A minibinder against a GCN5 family acetyltransferase

The starting design is an 83-residue minibinder that lays its first two helices against a largely loop-built patch of a GCN5 family acetyltransferase from the Terrabacteria group. All structures and binding effects described here are model predictions, and experiments might show something different.

Target sequence: MAITVRLIARDELPQLLLLYSHLNPVDAPLPSDDVLQSLWDKILSDPRLYYIVADLSGQLVATCHLIIVPNLTRGARPYGIIENVVTHSDYRQMGIGTQVLHYALNLAWKQQCYKVMLLSGSKREETLRFYEQAGFQRGVKTGFIALPPEEFKSGSVDISPNK

Starting binder: LLEGFPIKDNMTNNDQLAIIAAAKDYIRSRLGNNAAAQALITAFARAFQRFRRRFRRRRGATGRDFARDLRRFIRRFFRRHLQ

This is the structural model for those sequences.
Amino acid sequence: MAITVRLIARDELPQLLLLYSHLNPVDAPLPSDDVLQSLWDKILSDPRLYYIVADLSGQLVATCHLIIVPNLTRGARPYGIIENVVTHSDYRQMGIGTQVLHYALNLAWKQQCYKVMLLSGSKREETLRFYEQAGFQRGVKTGFIALPPEEFKSGSVDISPNK
Amino acid sequence: LLEGFPIKDNMTNNDQLAIIAAAKDYIRSRLGNNAAAQALITAFARAFQRFRRRFRRRRGATGRDFARDLRRFIRRFFRRHLQ
Repeated sequence: MAITVRLIARDELPQLLLLYSHLNPVDAPLPSDDVLQSLWDKILSDPRLYYIVADLSGQLVATCHLIIVPNLTRGARPYGIIENVVTHSDYRQMGIGTQVLHYALNLAWKQQCYKVMLLSGSKREETLRFYEQAGFQRGVKTGFIALPPEEFKSGSVDISPNK
Repeated sequence: LLEGFPIKDNMTNNDQLAIIAAAKDYIRSRLGNNAAAQALITAFARAFQRFRRRFRRRRGATGRDFARDLRRFIRRFFRRHLQ
């Protein structure tokens, strides 16, 4: 088993953050180590938040973040949201990202989710076909994004779990 | 060298990931877990991706051809980087 797709371990946060640099090479700075570790502990204790990783002989080479949202419609069945899909640039086009998404979808279906959705930041056909090959349908819904107005852009990161 | 690499005819993507995993293990066994080993692992992954791309451009090539060329690639890579 050359690659293992699994949930992240507590001590793997540094590798996860390194992997995120392949998603956003220039990103807002992180808070202090103490604040970050406190946030990580709260993330790992939240039963709705799943960090899925692909492990290739001790190196994390792909990931996604699955959020399972409790819901009161559709027979009170939950739904899933996927964010932060990335494959390490040196390991792309080997089916790793698809395996990570398949793991996320299987996890969601086992929890009785009636759908899983994501938004692509890229409109490139190659990216859209990647998601379709993983089992997603494009064009089912219209995505809308609101960004914070200037008066709420006070810090680079707000990692308070009480927010 | 090649005895640690799980090469077979008609290798899938997962089979090819096993080649990278074997290379990482071999490099770590020779150099340990340090910056030099990590740099060589990165070099192998990049060279392997170039090999895969070049092979995909060949018309009429078989899975047996891939396995033969892969053995050659592995030998050349490590001879060049680990005397």

Helix 1 of the binder covers the target's nonpolar I3, L56, Y91, M94 and I96, with hydrogen bonds to S57, Q59 and Q99 around them. Helix 2 follows the target loop from D90 to M94, making a salt bridge and hydrogen bonds to its backbone. Each mutant is made from, and compared with, the working design, meaning the best so far.

The first mutation, R52L, replaces a helix 2 arginine that hydrogen bonds to the backbone of target Q93 and lies against M94. Predicted affinity falls sharply, and the mutant has no reliable docked position. Leucine could offer M94 a nonpolar surface, but its side chain cannot donate the hydrogen bond, which may be the more important role.

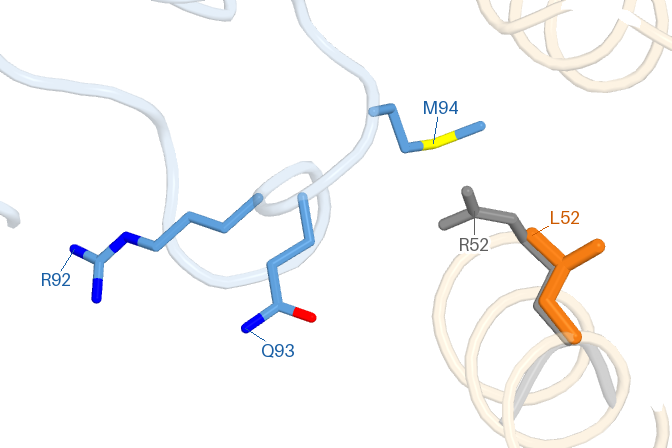
R52L overlaid on the earlier pose near target R92, Q93 and M94, with the old side chain gray, the new one orange and target residues blue. Throughout, dashed lines are the polar contacts of just the one model drawn; the text follows the consensus of the predictions, so the two can differ.

In L17W/A21I/F48H, binder L17 starts out nestled among target I3, L56, M94 and I96, A21 grazes A2, L56 and S57, and F48 rests on M94. When these mutations are introduced, the modelled complex is much weaker, and its arrangement is uncertain. Added bulk on helix 1 could crowd the target, although the more polar histidine may share the blame.

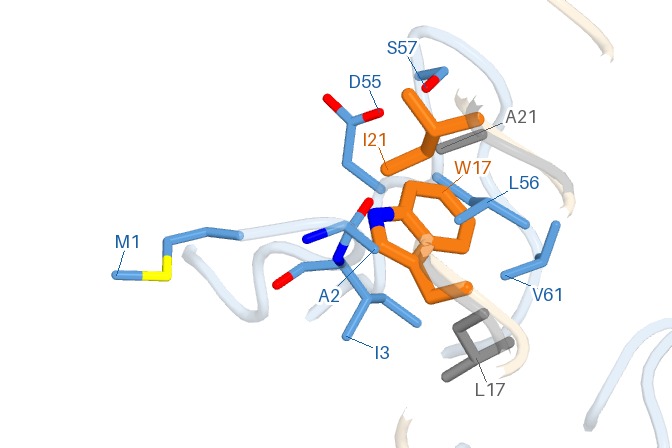
L17W and A21I overlaid on the earlier pose near target A2, I3, L56 and S57.

N13K puts a long, charged side chain where the binder's asparagine touches target M94. The binder's computed hold becomes far looser, with no dependable pose. Lysine may be too long for this spot, or its charge unwelcome beside methionine.

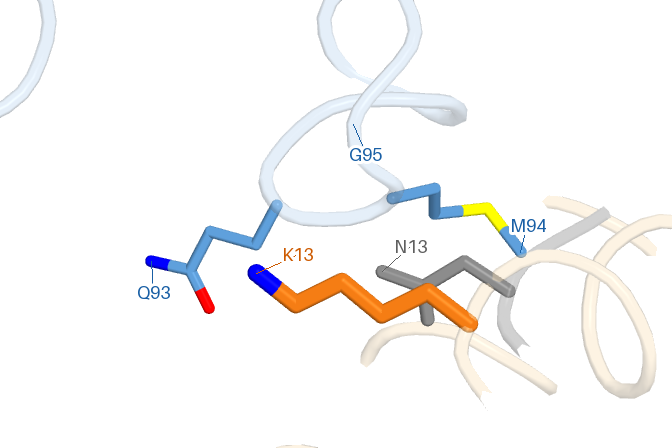
N13K beside target Q93, M94 and G95.

Binder R46 lies against target D90 and forms a salt bridge with it. R46Y is expected to lower affinity greatly, and the mutant cannot be placed with confidence. Tyrosine has no positive charge to pair with the aspartate, a likely cause.

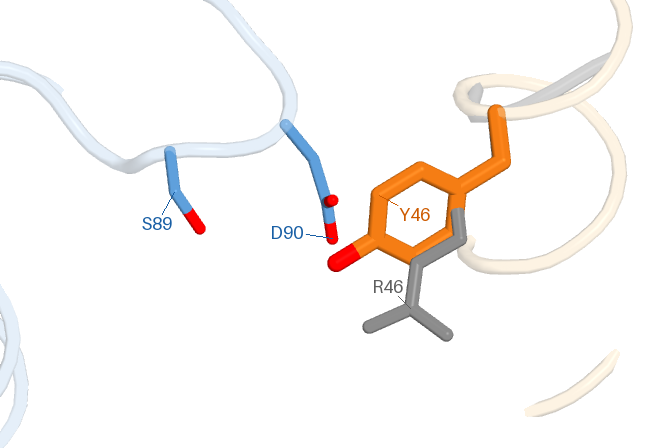
R46Y overlaid on the earlier pose near target S89 and D90.

A18P/I20S/R52K alters a binder alanine that brushes target A2, an isoleucine that covers L56, Y91 and M94, and the arginine bonded to the Q93 backbone. Predicted affinity is far lower, and no clear binding mode emerges. Proline can disrupt a helix, serine gives up nonpolar surface, and lysine has less reach than arginine. Their separate effects are unknown.

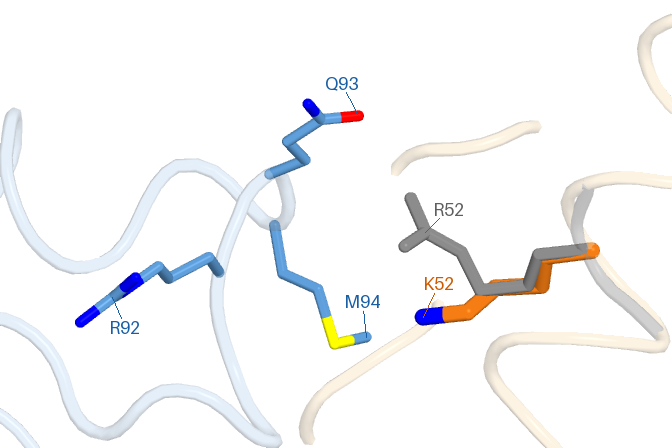
R52K overlaid on the earlier pose near target R92, Q93 and M94.

A45P changes the helix 2 alanine that sits against target Y91. With this mutation the modelled complex is tighter, and the mutant becomes the working design. Proline keeps the Y91 contact. Binder K24 gains hydrogen bonds to Y91 and the L56 backbone while slipping off S57, and binder Q49 leaves M94. Proline often strains helices, but here its compact ring may suit the tyrosine and slightly reseat the binder.

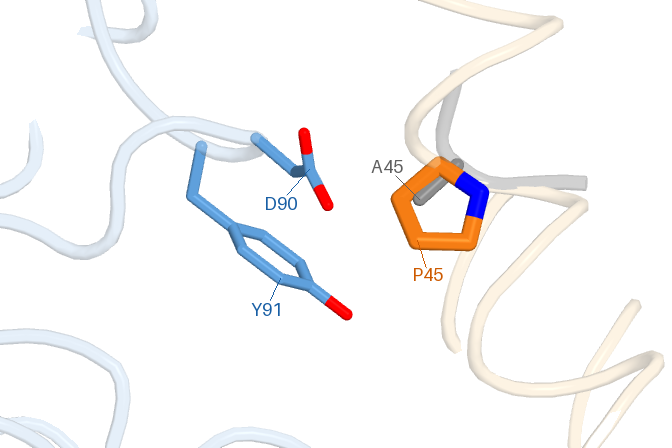
A45P beside target D90 and Y91.

D9P/I20L/K24M involves a binder loop residue with no lasting target contact, the isoleucine over target L56, Y91 and M94, and the lysine now bonded to L56, Q59 and Y91. The computed hold tightens, and all three mutations are carried forward. P9 makes no steady contact, L20 keeps the isoleucine's partners, and M24 lies against the residues to which lysine was bonded. Binder A21 settles onto L56, and D25 and R28 gain hydrogen bonds to S57, while binder F48 loses M94 and binder R56 loses a bond to Q93. Better nonpolar packing along helix 1 is a plausible explanation, but no single mutation can be credited.

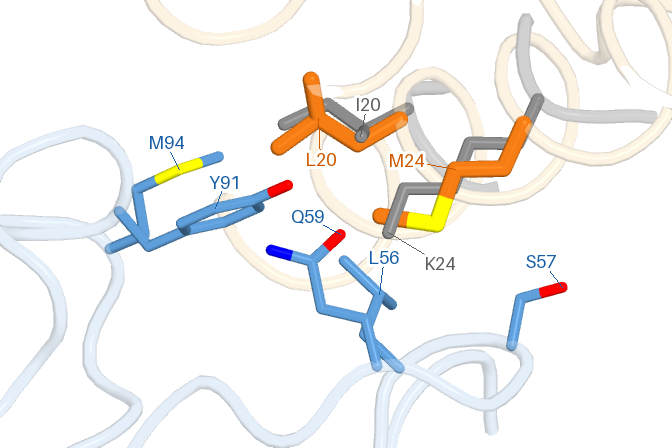
K24M and I20L beside target L56, S57, Q59, Y91 and M94.

L17F places an aromatic ring where the binder's leucine meets target I3, L56, M94 and I96. It is expected to reduce affinity steeply, and the docking becomes unreliable. Since phenylalanine is also nonpolar, the trouble is probably size or shape.

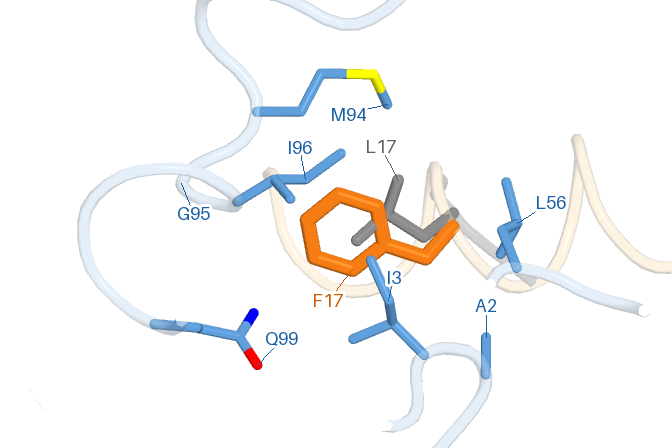
L17F overlaid on the earlier pose near target I3, L56, M94 and I96.

N14V substitutes the binder asparagine that hydrogen bonds to target Q99. Predicted affinity drops a long way. Valine finds no steady partner, binder L17 and A21 lose L56, and D25 loses its bond to S57, though binder R56 regains Q93. The bond to Q99 may help position the whole of helix 1.

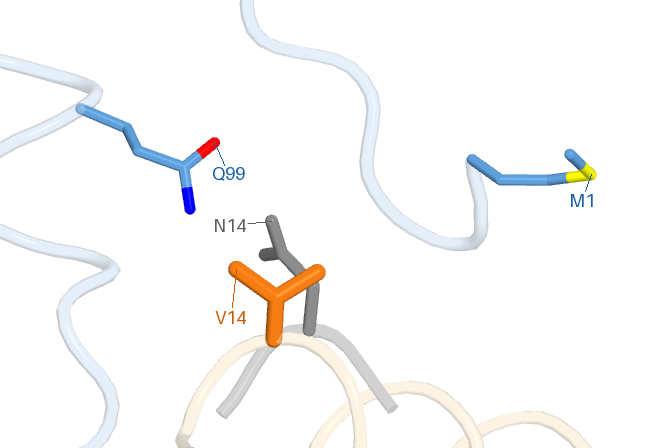
N14V beside target M1 and Q99.

P45I exchanges the binder proline, which now touches both D90 and Y91 of the target. When it is introduced, the modelled complex is weaker. Isoleucine touches the same residues, but binder A21 comes away from L56, and Q49 no longer rests against D90. Having outdone both a smaller and a larger side chain, proline probably contributes through its particular shape or backbone constraint.

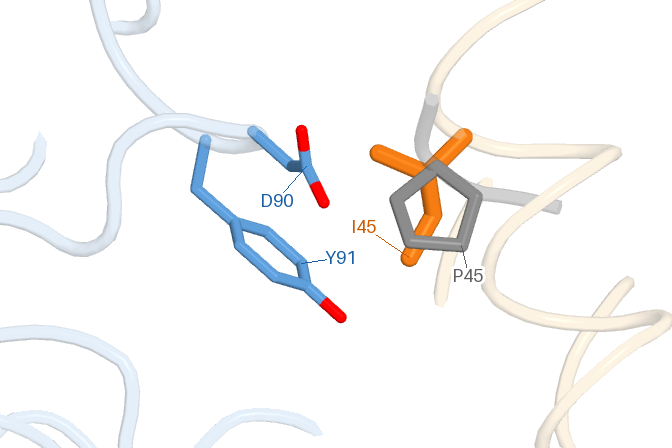
P45I beside target D90 and Y91.

In M24H/Q49F/F66Y, binder M24 initially covers target L56, Q59 and Y91, Q49 bonds to the backbone of D90 and R92, and F66 in helix 3 has no regular target contact. The computed hold is much looser. H24 hydrogen bonds to Q59 and Y91 and touches L56 and S57, but neither F49 nor Y66 engages the target. Binder Q16 gains M94, while L17 loses I3, L20 loses L56, and R28 loses a bond to S57. Removing the Q49 backbone bonds is a plausible cause, though it is not tested alone.

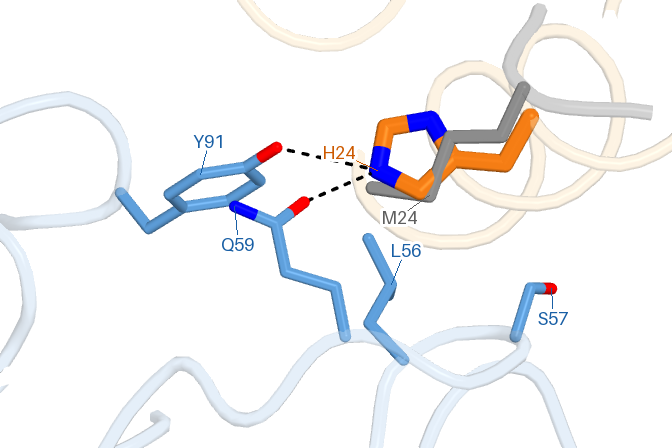
M24H beside target L56, S57, Q59 and Y91.

N13I/L17F/L20F changes binder residues that all touch target M94, with both leucines also reaching L56. The combination is expected to lower affinity severely and yields no trustworthy pose. L17F alone already does this, so little can be concluded about the other two mutations.

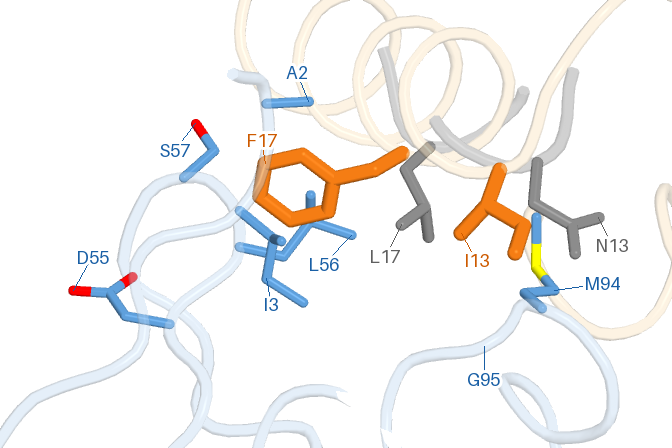
L17F and N13I overlaid on the earlier pose near target I3, L56 and M94.

L17Y tries a hydroxyl-bearing ring in place of the binder leucine among target I3, L56, M94 and I96. Predicted affinity is sharply down, and the binder's placement is unresolved. Together with phenylalanine, this suggests a hollow that suits a branched aliphatic side chain better than a flat ring.

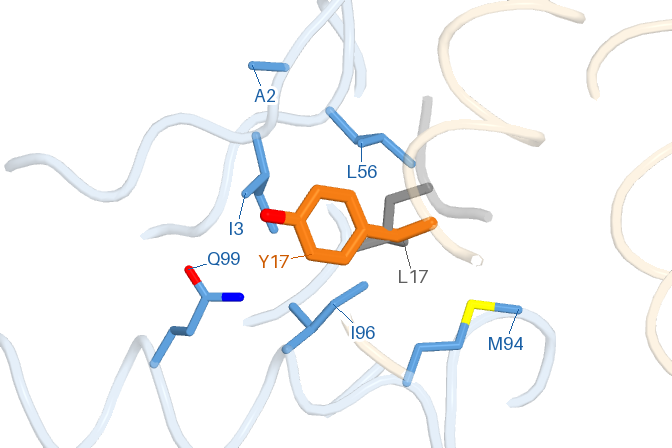
L17Y beside target I3, L56, M94 and I96.

R52F returns to the binder arginine that bonds to the target's Q93 backbone and lies on M94. With phenylalanine there, the modelled complex is far weaker. The ring makes no lasting contact, and on helix 1, N14 loses its bond to Q99, L20 leaves L56, and R28 loses a bond to S57. These distant losses suggest that R52 helps hold the entire binder in register.

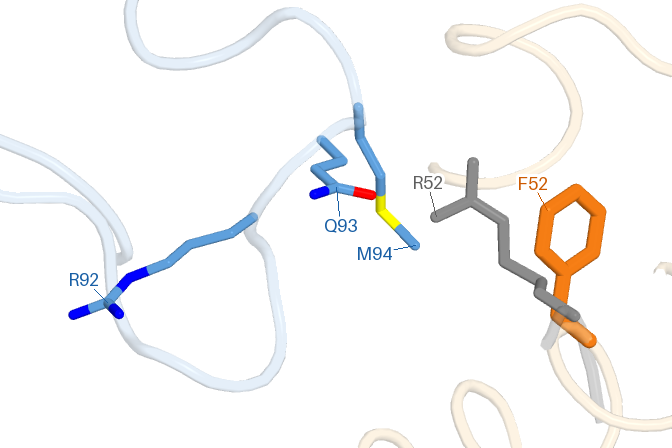
R52F beside target R92, Q93 and M94.

Q16F/D25T/R52L replaces a binder glutamine that skims target M94, the aspartate bonded to S57, and again the arginine at Q93. The computed hold loosens greatly, leaving no credible pose. R52L had the same effect on the starting design and could account for this, so the other mutations remain unjudged.

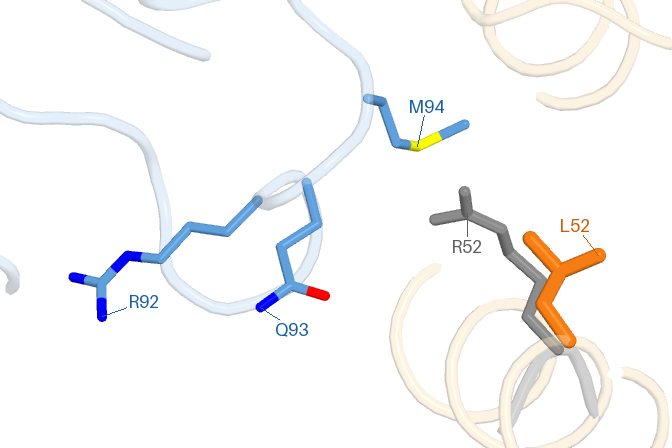
R52L overlaid on the earlier pose near target R92, Q93 and M94.

R46Q puts a neutral polar side chain in place of the binder's salt bridge partner for target D90. It is expected to cut affinity heavily, and the docked arrangement is in doubt. Glutamine, like tyrosine, can donate a hydrogen bond, so the results together point to a need for arginine's charge, perhaps with its reach.

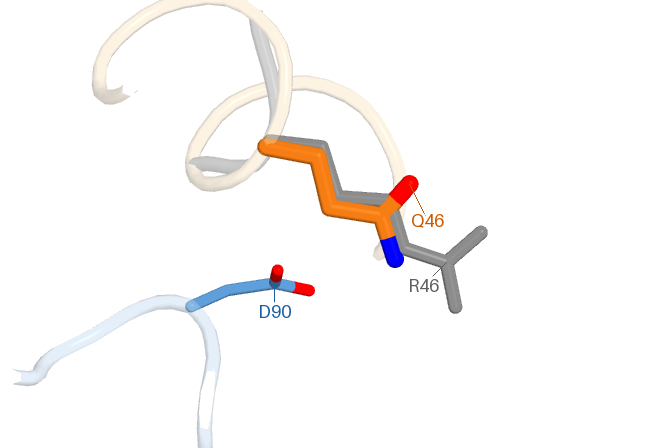
R46Q overlaid on the earlier pose near target D90.

N14H/L17D/M24D changes the binder's hydrogen bond partner for target Q99, the leucine among I3, L56, M94 and I96, and the methionine over L56, Q59 and Y91. Predicted affinity falls steeply, and no convincing pose is found. Burying carboxylates against nonpolar side chains is costly and may explain this, though the histidine could also contribute.

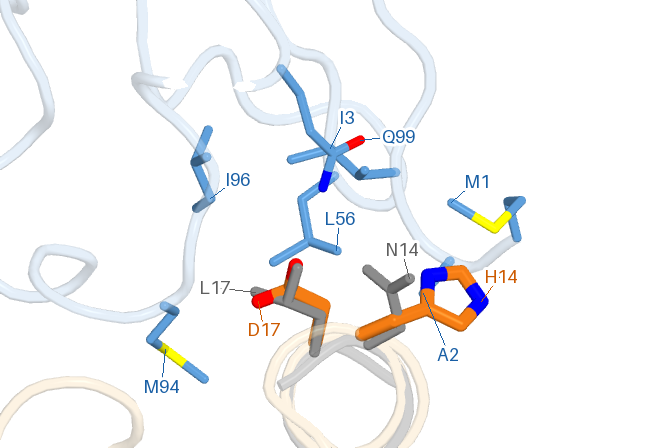
L17D and N14H overlaid on the earlier pose near target I3, L56, M94, I96 and Q99.

N13L offers target M94 a nonpolar neighbor in place of the binder's asparagine. When it is introduced, the modelled complex is much weaker and has no well-defined geometry. Charge cannot explain the results for both lysine and leucine. Asparagine's small size or its influence on local backbone shape may matter, but the contacts do not settle this.

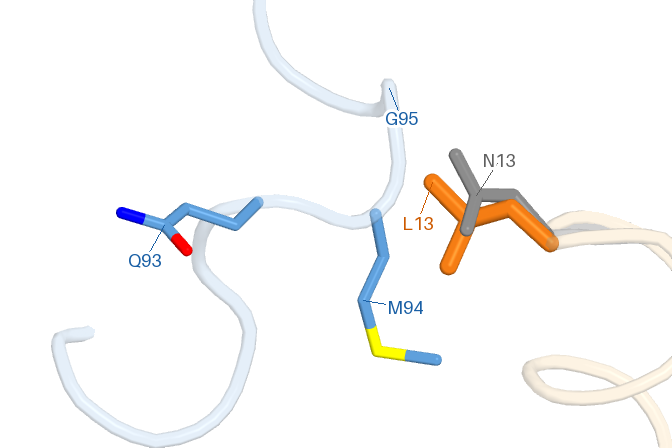
N13L beside target Q93, M94 and G95.

The best design overall carries D9P/I20L/K24M/A45P. It is predicted to bind far better than the starting design, and its interface is modelled with confidence.

Final binder: LLEGFPIKPNMTNNDQLAILAAAMDYIRSRLGNNAAAQALITAFPRAFQRFRRRFRRRRGATGRDFARDLRRFIRRFFRRHLQ

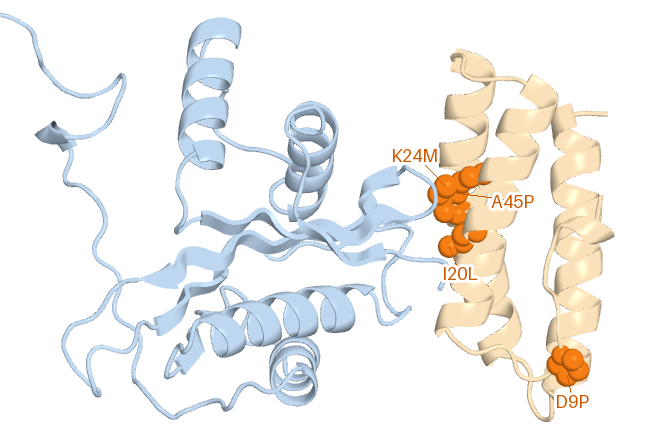
The whole final complex, with the target pale blue, the binder pale orange and side chains that differ from the start shown as orange spheres.

Against this target, the predictions favor aliphatic side chains along helix 1 of the binder. Leucine at 17 fits among target I3, L56, M94 and I96, and L20 and M24, whose support comes from a combined mutant, extend the packing to Y91. Polar residues border this strip, with binder N14 bonding to target Q99, and D25 and R28 to S57. Asparagine is preferred at binder position 13, beside target M94.

On helix 2, the predictions favor proline at 45 against target Y91, arginine at 46 for the salt bridge to D90, and arginine at 52 for the Q93 backbone. Glutamine at 49, bonded to the D90 and R92 backbone, probably belongs with them. They disfavor aromatic rings at binder position 17, lysine or leucine at 13, and uncharged replacements for the hydrogen-bonding arginines. Above all, they argue against trading the polar contacts at 14, 46 and 52 for more nonpolar surface.